# Side-chain changes in a minibinder for a LysR family regulator

The target, a LysR family transcriptional regulator from Pseudomonadota: MPGSDKATEIRPRPMQPSSIDPTLLRSFCAVAETGSFTRAAQGVHLTQSTVSQQIRRLEEQMGCTLLDRSGRHVECTLEGERLLAYAQRILALMDEAVEQLAGATEAVLRIGVPEDFAGHALMPALGALARSQPQLRLELTSGLSQAIWQQLQAGELDLAIVKQRSGSTPGMARWPEPLAWIDSARHPCHGMDPLPLVVFPQGGLYRSEMTHALDAAGRRWRLAYVSASLASLEAAVEQGLGISLLPRRLVGPGHRLLDGMAGFAPVPDVEVALHVRAPLSAPGRRLAERLSEVCEALLSPAAGEA

The starting binder, 70 residues long: SKLRKEFQRLVKELKEIAKKKDMAVVQGIDSKDGKPYANIPVFDEDGNIKKKYPDLKSVEELKKVIEEYK

Modelled complex:
Amino acid sequence: MPGSDKATEIRPRPMQPSSIDPTLLRSFCAVAETGSFTRAAQGVHLTQSTVSQQIRRLEEQMGCTLLDRSGRHVECTLEGERLLAYAQRILALMDEAVEQLAGATEAVLRIGVPEDFAGHALMPALGALARSQPQLRLELTSGLSQAIWQQLQAGELDLAIVKQRSGSTPGMARWPEPLAWIDSARHPCHGMDPLPLVVFPQGGLYRSEMTHALDAAGRRWRLAYVSASLASLEAAVEQGLGISLLPRRLVGPGHRLLDGMAGFAPVPDVEVALHVRAPLSAPGRRLAERLSEVCEALLSPAAGEA
Amino acid sequence: SKLRKEFQRLVKELKEIAKKKDMAVVQGIDSKDGKPYANIPVFDEDGNIKKKYPDLKSVEELKKVIEEYK
Repeated sequence: MPGSDKATEIRPRPMQPSSIDPTLLRSFCAVAETGSFTRAAQGVHLTQSTVSQQIRRLEEQMGCTLLDRSGRHVECTLEGERLLAYAQRILALMDEAVEQLAGATEAVLRIGVPEDFAGHALMPALGALARSQPQLRLELTSGLSQAIWQQLQAGELDLAIVKQRSGSTPGMARWPEPLAWIDSARHPCHGMDPLPLVVFPQGGLYRSEMTHALDAAGRRWRLAYVSASLASLEAAVEQGLGISLLPRRLVGPGHRLLDGMAGFAPVPDVEVALHVRAPLSAPGRRLAERLSEVCEALLSPAAGEA
Repeated sequence: SKLRKEFQRLVKELKEIAKKKDMAVVQGIDSKDGKPYANIPVFDEDGNIKKKYPDLKSVEELKKVIEEYK
């Protein structure tokens, strides 16, 4: 050892990753999300000067600048964007731990959805909720909207996405759903008489809208293929078993649009609606919020509905 | 689009406030004009669901509600 006594003078050690104060992370996330120290401070119930001090402390601990204050709104730096992603996950895990230790009983959320939503569209939202709520059991039922609606009214579901005519019971949220007449791209059927139809089982809204429109146009038709599986119906249309009326967003490259042709007048949009059964638990309210985000992403023109 | 981007930013801000108060914010699209909206579902004393505010369709309406919670 050098001739100095280091045992009596303790220098501060570099910050360990596990010693980061979560309060600093909460203030950082609040500023990053609002773009404003003043609004962030209101959101975390602190003064603007306290939040500003906390950000400076966090930046010192990380050894880099996390926020760019040069513009009208506060924005993250590149390092700030990286930290924000980790901070959000850390805080979510801390909240989860508190819920687990508080002795939360197992919660079950029962969700009813139309078949065209039962695939991969909902899984990111359900997965995110399940990861944040490990004791939560999610039960998904898919079916025709009439059956889903009846289950909701009977108290067998907590949340439901249904297809409905515009102007029906509004629910918690709703989106217009454009429909399209589709045929096979390679094996077209639209010239046949009677017109072969590929449809969901009886009680499906699209089937009802389709047959009503064809009856009004005086077109003869027959049921050529009936399935509750959206994948089966799409494949059946692609292979030329018949035509169908389906959501415009679900039309694939093996399909051909018939809208505008003689005898295939556009039908009015239907409506996708989110309904909930009162009362909802806290996880149920969070799921309702996440489901509305999924529907927004799928059904909003600005969300890349191409 | 600048206005829609600000609307979505404020909806995100409202969601963070609502989460702290154990409330949810849901979004939708009004079929009459194709424009987005948000609302806050709440439950009354009898357990019936209602909206705390009428559907919020503008930046001004969102800012007003956000101020009420701060």

The site on the target combines strand residues, including R174 to P176, with loops around M172 and L280 and a helical stretch from R285 to E296. Every structure and every effect on binding here is computed by a predictive model, not measured. Each variant is compared with the reference, the best design so far.

## K51E

What does reversing a charge in the binder's third strand do? With K51E, predicted affinity falls. K51 has no steady target contact, yet the variant cannot be placed confidently on the target, so contacts offer no explanation.

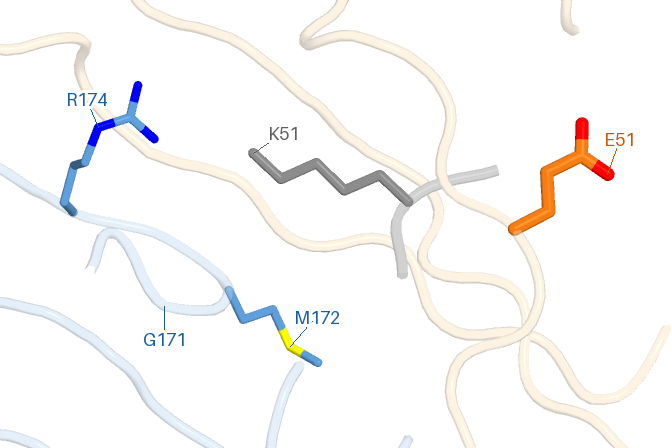
K51E overlaid on the reference pose, with the old side chain gray, the new one orange, and target G171, M172 and R174 blue. These views use one predicted model apiece and draw its polar contacts as dashes; the text counts only contacts that most of the models share.

## Q27H

Can histidine replace glutamine in the first strand? Q27H scores below the reference. The backbone of Q27 hydrogen-bonds to target S292. Histidine could in principle keep that bond, but the modelled pose becomes uncertain.

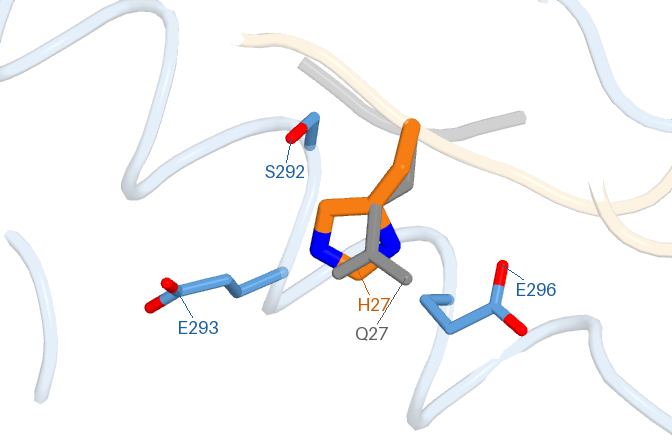
Q27H overlaid on the reference pose, with target S292, E293 and E296.

## F43V

How does a smaller hydrophobic residue fare in the second strand? F43V is predicted to weaken binding. The F43 ring rests against target A278, L280 and R285. Valine probably cannot span that patch, and no reliable pose emerges.

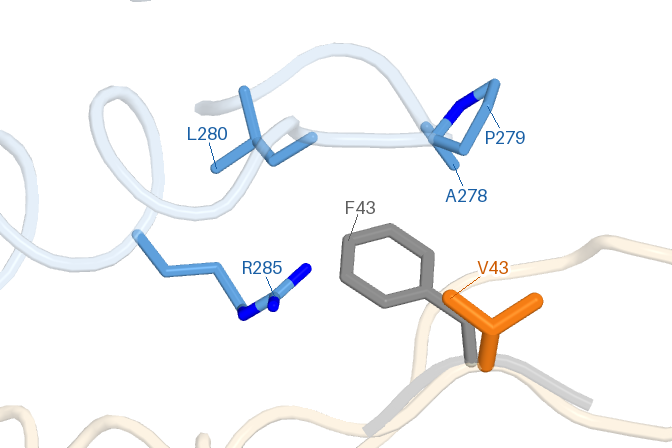
F43V overlaid on the reference pose, with target A278, P279, L280 and R285.

## R9E/K50Y

What if the helix gains an acid and the third strand an aromatic ring? R9E/K50Y is a poorer predicted binder. Neither original residue holds a lasting target contact, and the variant's placement is uncertain, so neither change can be singled out.

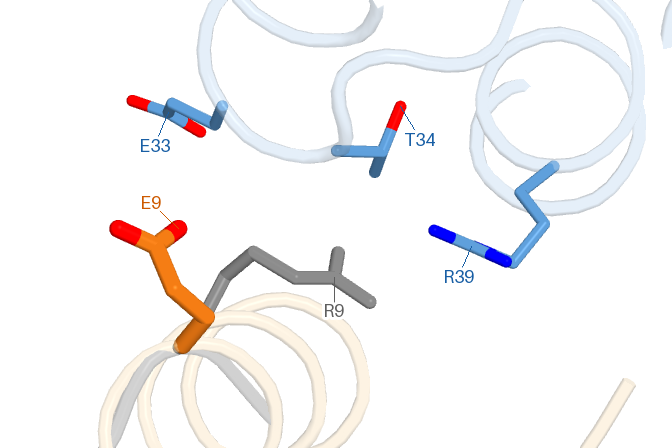
R9E overlaid on the reference pose, with target E33, T34 and R39.

## K20M

Does trading a helix lysine for uncharged methionine help? K20M is expected to reduce affinity. K20 does not steadily touch the target, which leaves the loss of a dependable pose unexplained.

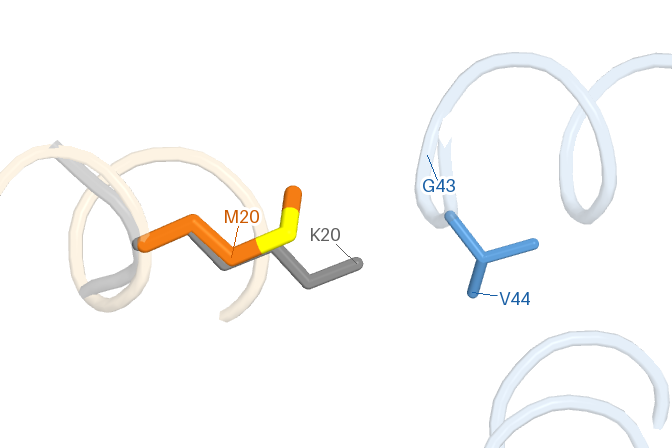
K20M overlaid on the reference pose, with target G43 and V44.

## E16H

And histidine in place of a helix glutamate? Predicted affinity falls with E16H. Here too the original residue has no regular partner on the target, and the variant finds no convincing pose.

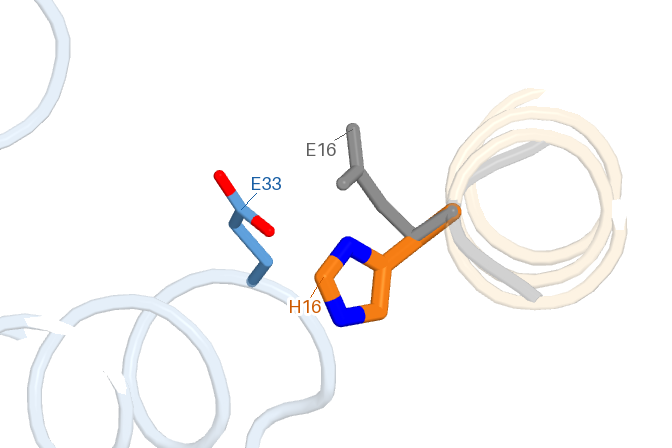
E16H overlaid on the reference pose, with target E33.

## V26D/Y37A

What happens when the first strand takes an aspartate and the second loses a ring? V26D/Y37A scores below the reference, and its pose is uncertain. V26 packs against target M172 and S292, while Y37 lies against target R174 and hydrogen-bonds to it. Burying a charge could be costly, as could removing the tyrosine, but the two effects cannot be separated.

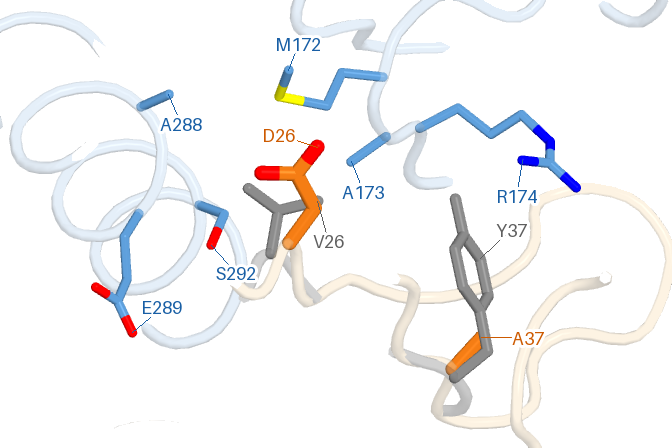
V26D/Y37A overlaid on the reference pose, with target M172, R174, E289 and S292 among the residues drawn.

## V25N

Does a polar amide suit position 25 in the first strand? V25N is predicted to weaken binding. V25 only grazes target E289 and S292. Asparagine favors strands less than valine does, which may explain why the variant lacks a reliable pose.

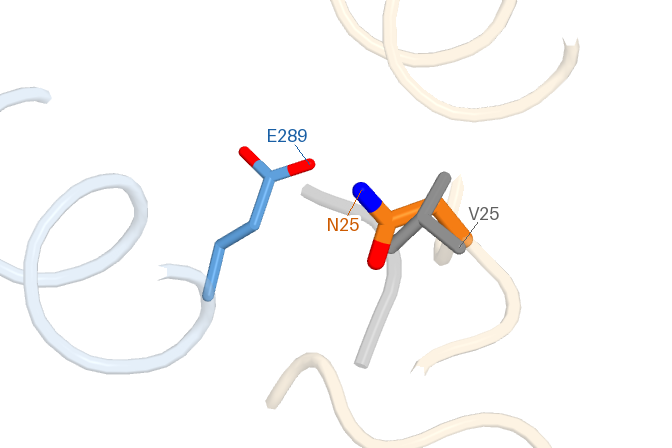
V25N overlaid on the reference pose, with target E289.

## F43Y

What if position 43 keeps its ring and gains a hydroxyl? F43Y is a poorer predicted binder, with no trustworthy placement. Taken with F43V, this suggests that the patch formed by target A278, L280 and R285 prefers a side chain both large and nonpolar.

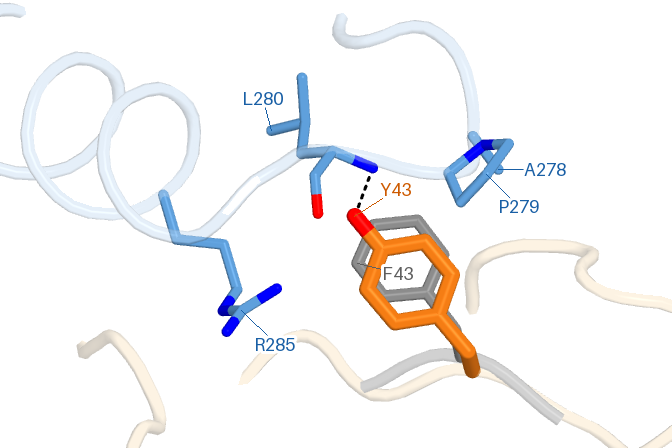
F43Y with target A278, P279, L280 and R285.

## R4M

Can methionine stand in for arginine early in the helix? R4M is expected to reduce affinity. R4 merely brushes target A302, too little contact to account for the uncertain pose. Losing a positive charge near an acidic part of the target may matter.

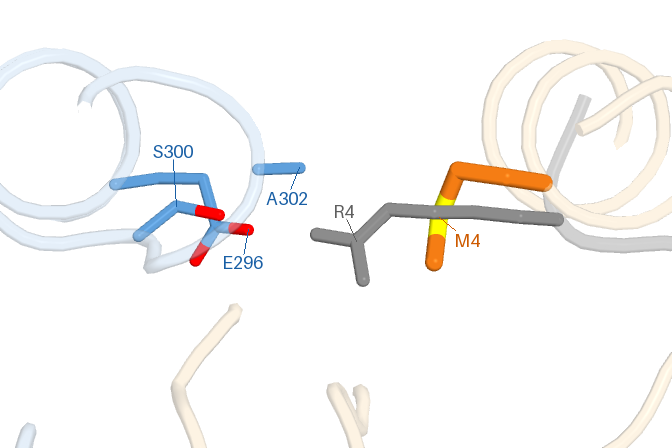
R4M with target E296, S300 and A302.

## Q27K/N39Q

How about lysine in the first strand and a longer amide in the second? Q27K/N39Q scores below the reference. Q27 bonds through its backbone to target S292, and N39 bonds to the backbone of target M172. Either change might disturb this fit, but the pose is too uncertain to say which.

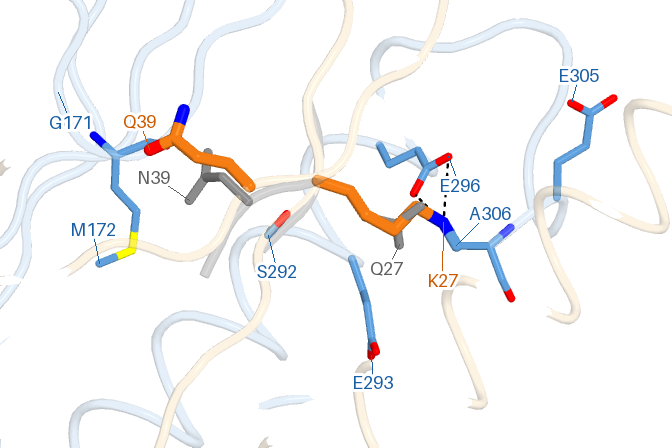
Q27K/N39Q with target M172, S292, E293 and E296 among the residues drawn.

## K52R

Does exchanging one positive residue for another in the third strand matter? With K52R, predicted affinity rises sharply. Neither lysine nor arginine makes steady target contact here. The gains appear elsewhere: binder A24 and V26 now pack against target E289, and the backbone of V25 hydrogen-bonds to it. The effect is presumably indirect, perhaps through the seating of the binder's sheet. This variant becomes the reference, and K52R is carried forward.

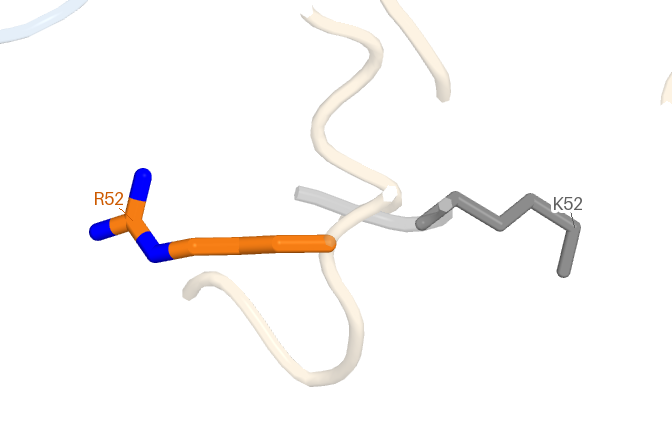
K52R, with no target residue close enough to be drawn.

## S1L/M23H

What follows from leucine at the N-terminus and histidine in the loop before the first strand? S1L/M23H scores far below the new reference and has no dependable pose. S1 has no steady target contact, while the backbone of M23 hydrogen-bonds to target R286. The loop may be disturbed, but neither change is tested alone.

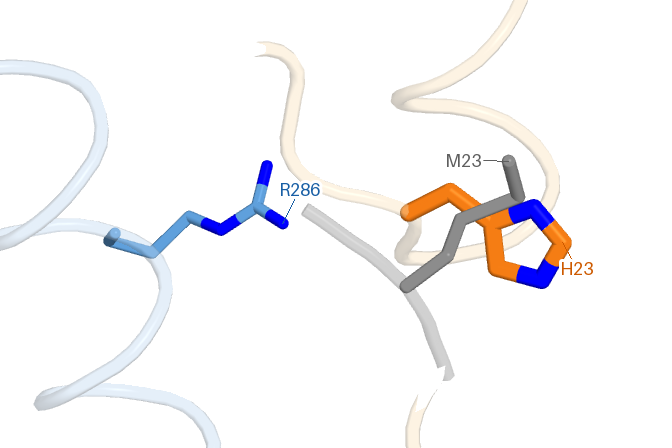
M23H with target R286.

## D30S

Can serine replace aspartate in the first strand? D30S is predicted to weaken binding greatly. D30 has no persistent target partner in the reference, so its contacts do not explain why the variant's placement becomes uncertain.

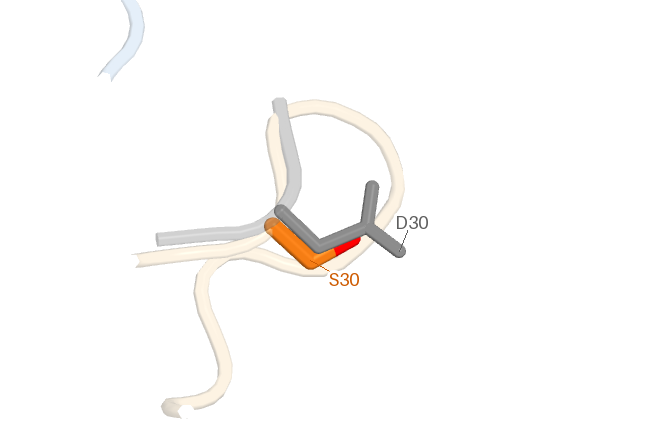
D30S overlaid on the reference pose, with no target residue close enough to be drawn.

## Q27H/P41L

What if histidine returns at 27, alongside leucine for a second-strand proline? Q27H/P41L is expected to enhance affinity greatly. In this reference, Q27 only skims target A173, W175 and S292. H27 packs against S292, bonds to it through backbone and side chain, and hydrogen-bonds to target E296. Histidine's ability to donate and accept hydrogen bonds plausibly suits these partners. P41 rests on target M172, whereas L41 only lightly touches target G171, M172 and V276.

The pose also shifts. Binder S1 gains a hydrogen bond and packing with target E305, and R4 meets target P301. Lost are the salt bridge from binder D22 to target R285, the bond from M23 to target R286, and the packing of V26 on target M172. Because Q27H alone lowers predicted affinity in the starting design, any benefit from histidine seems to depend on P41L, K52R or both. Both new changes are kept.

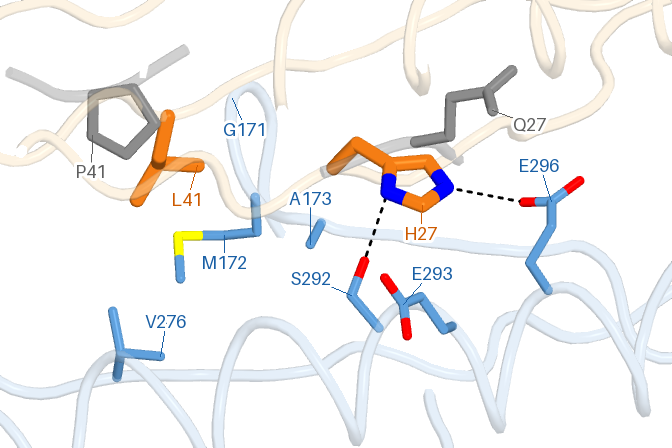
Q27H/P41L with target M172, V276, S292 and E296 among the residues drawn.

## What this target wants from a binder

The best design overall is Q27H/P41L/K52R, which has a confidently modelled interface and is a far better predicted binder than the start.

Its sequence: SKLRKEFQRLVKELKEIAKKKDMAVVHGIDSKDGKPYANILVFDEDGNIKKRYPDLKSVEELKKVIEEYK

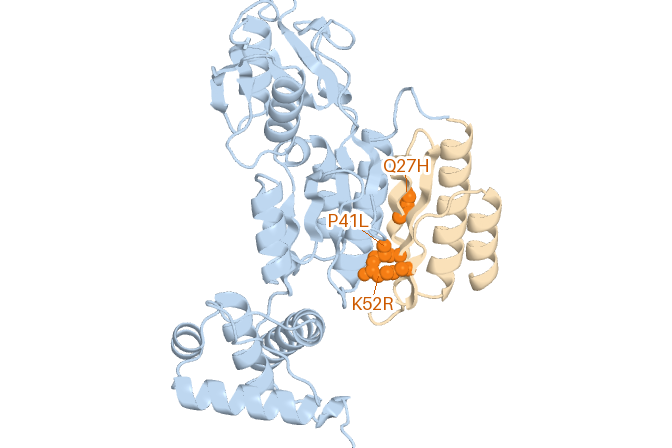
The final complex, with the target pale blue, the binder pale orange, and side chains that differ from the start as orange spheres.

The predictions favor a binder whose first strand carries the interface. Nonpolar A24 and V26 pack against the target helix around E289, H27 hydrogen-bonds to target S292 and E296, and I29 and D30 pair backbone to backbone with target R174. They also favor a large nonpolar ring at binder position 43, against target V276, L280 and R285.

Complementary charges surround this core. Binder R4 forms salt bridges with target E296 and E305, binder K15 with target E293, and binder D30 and D55 with target R174. Histidine at 27 is favored in company with leucine at 41 and arginine at 52.

The predictions argue against shrinking F43 or adding a hydroxyl to it, against asparagine at 25, and against the charge losses R4M and D30S. They also discourage treating residues without target contacts as free to change, since E16H, K20M and K51E all lower predicted affinity.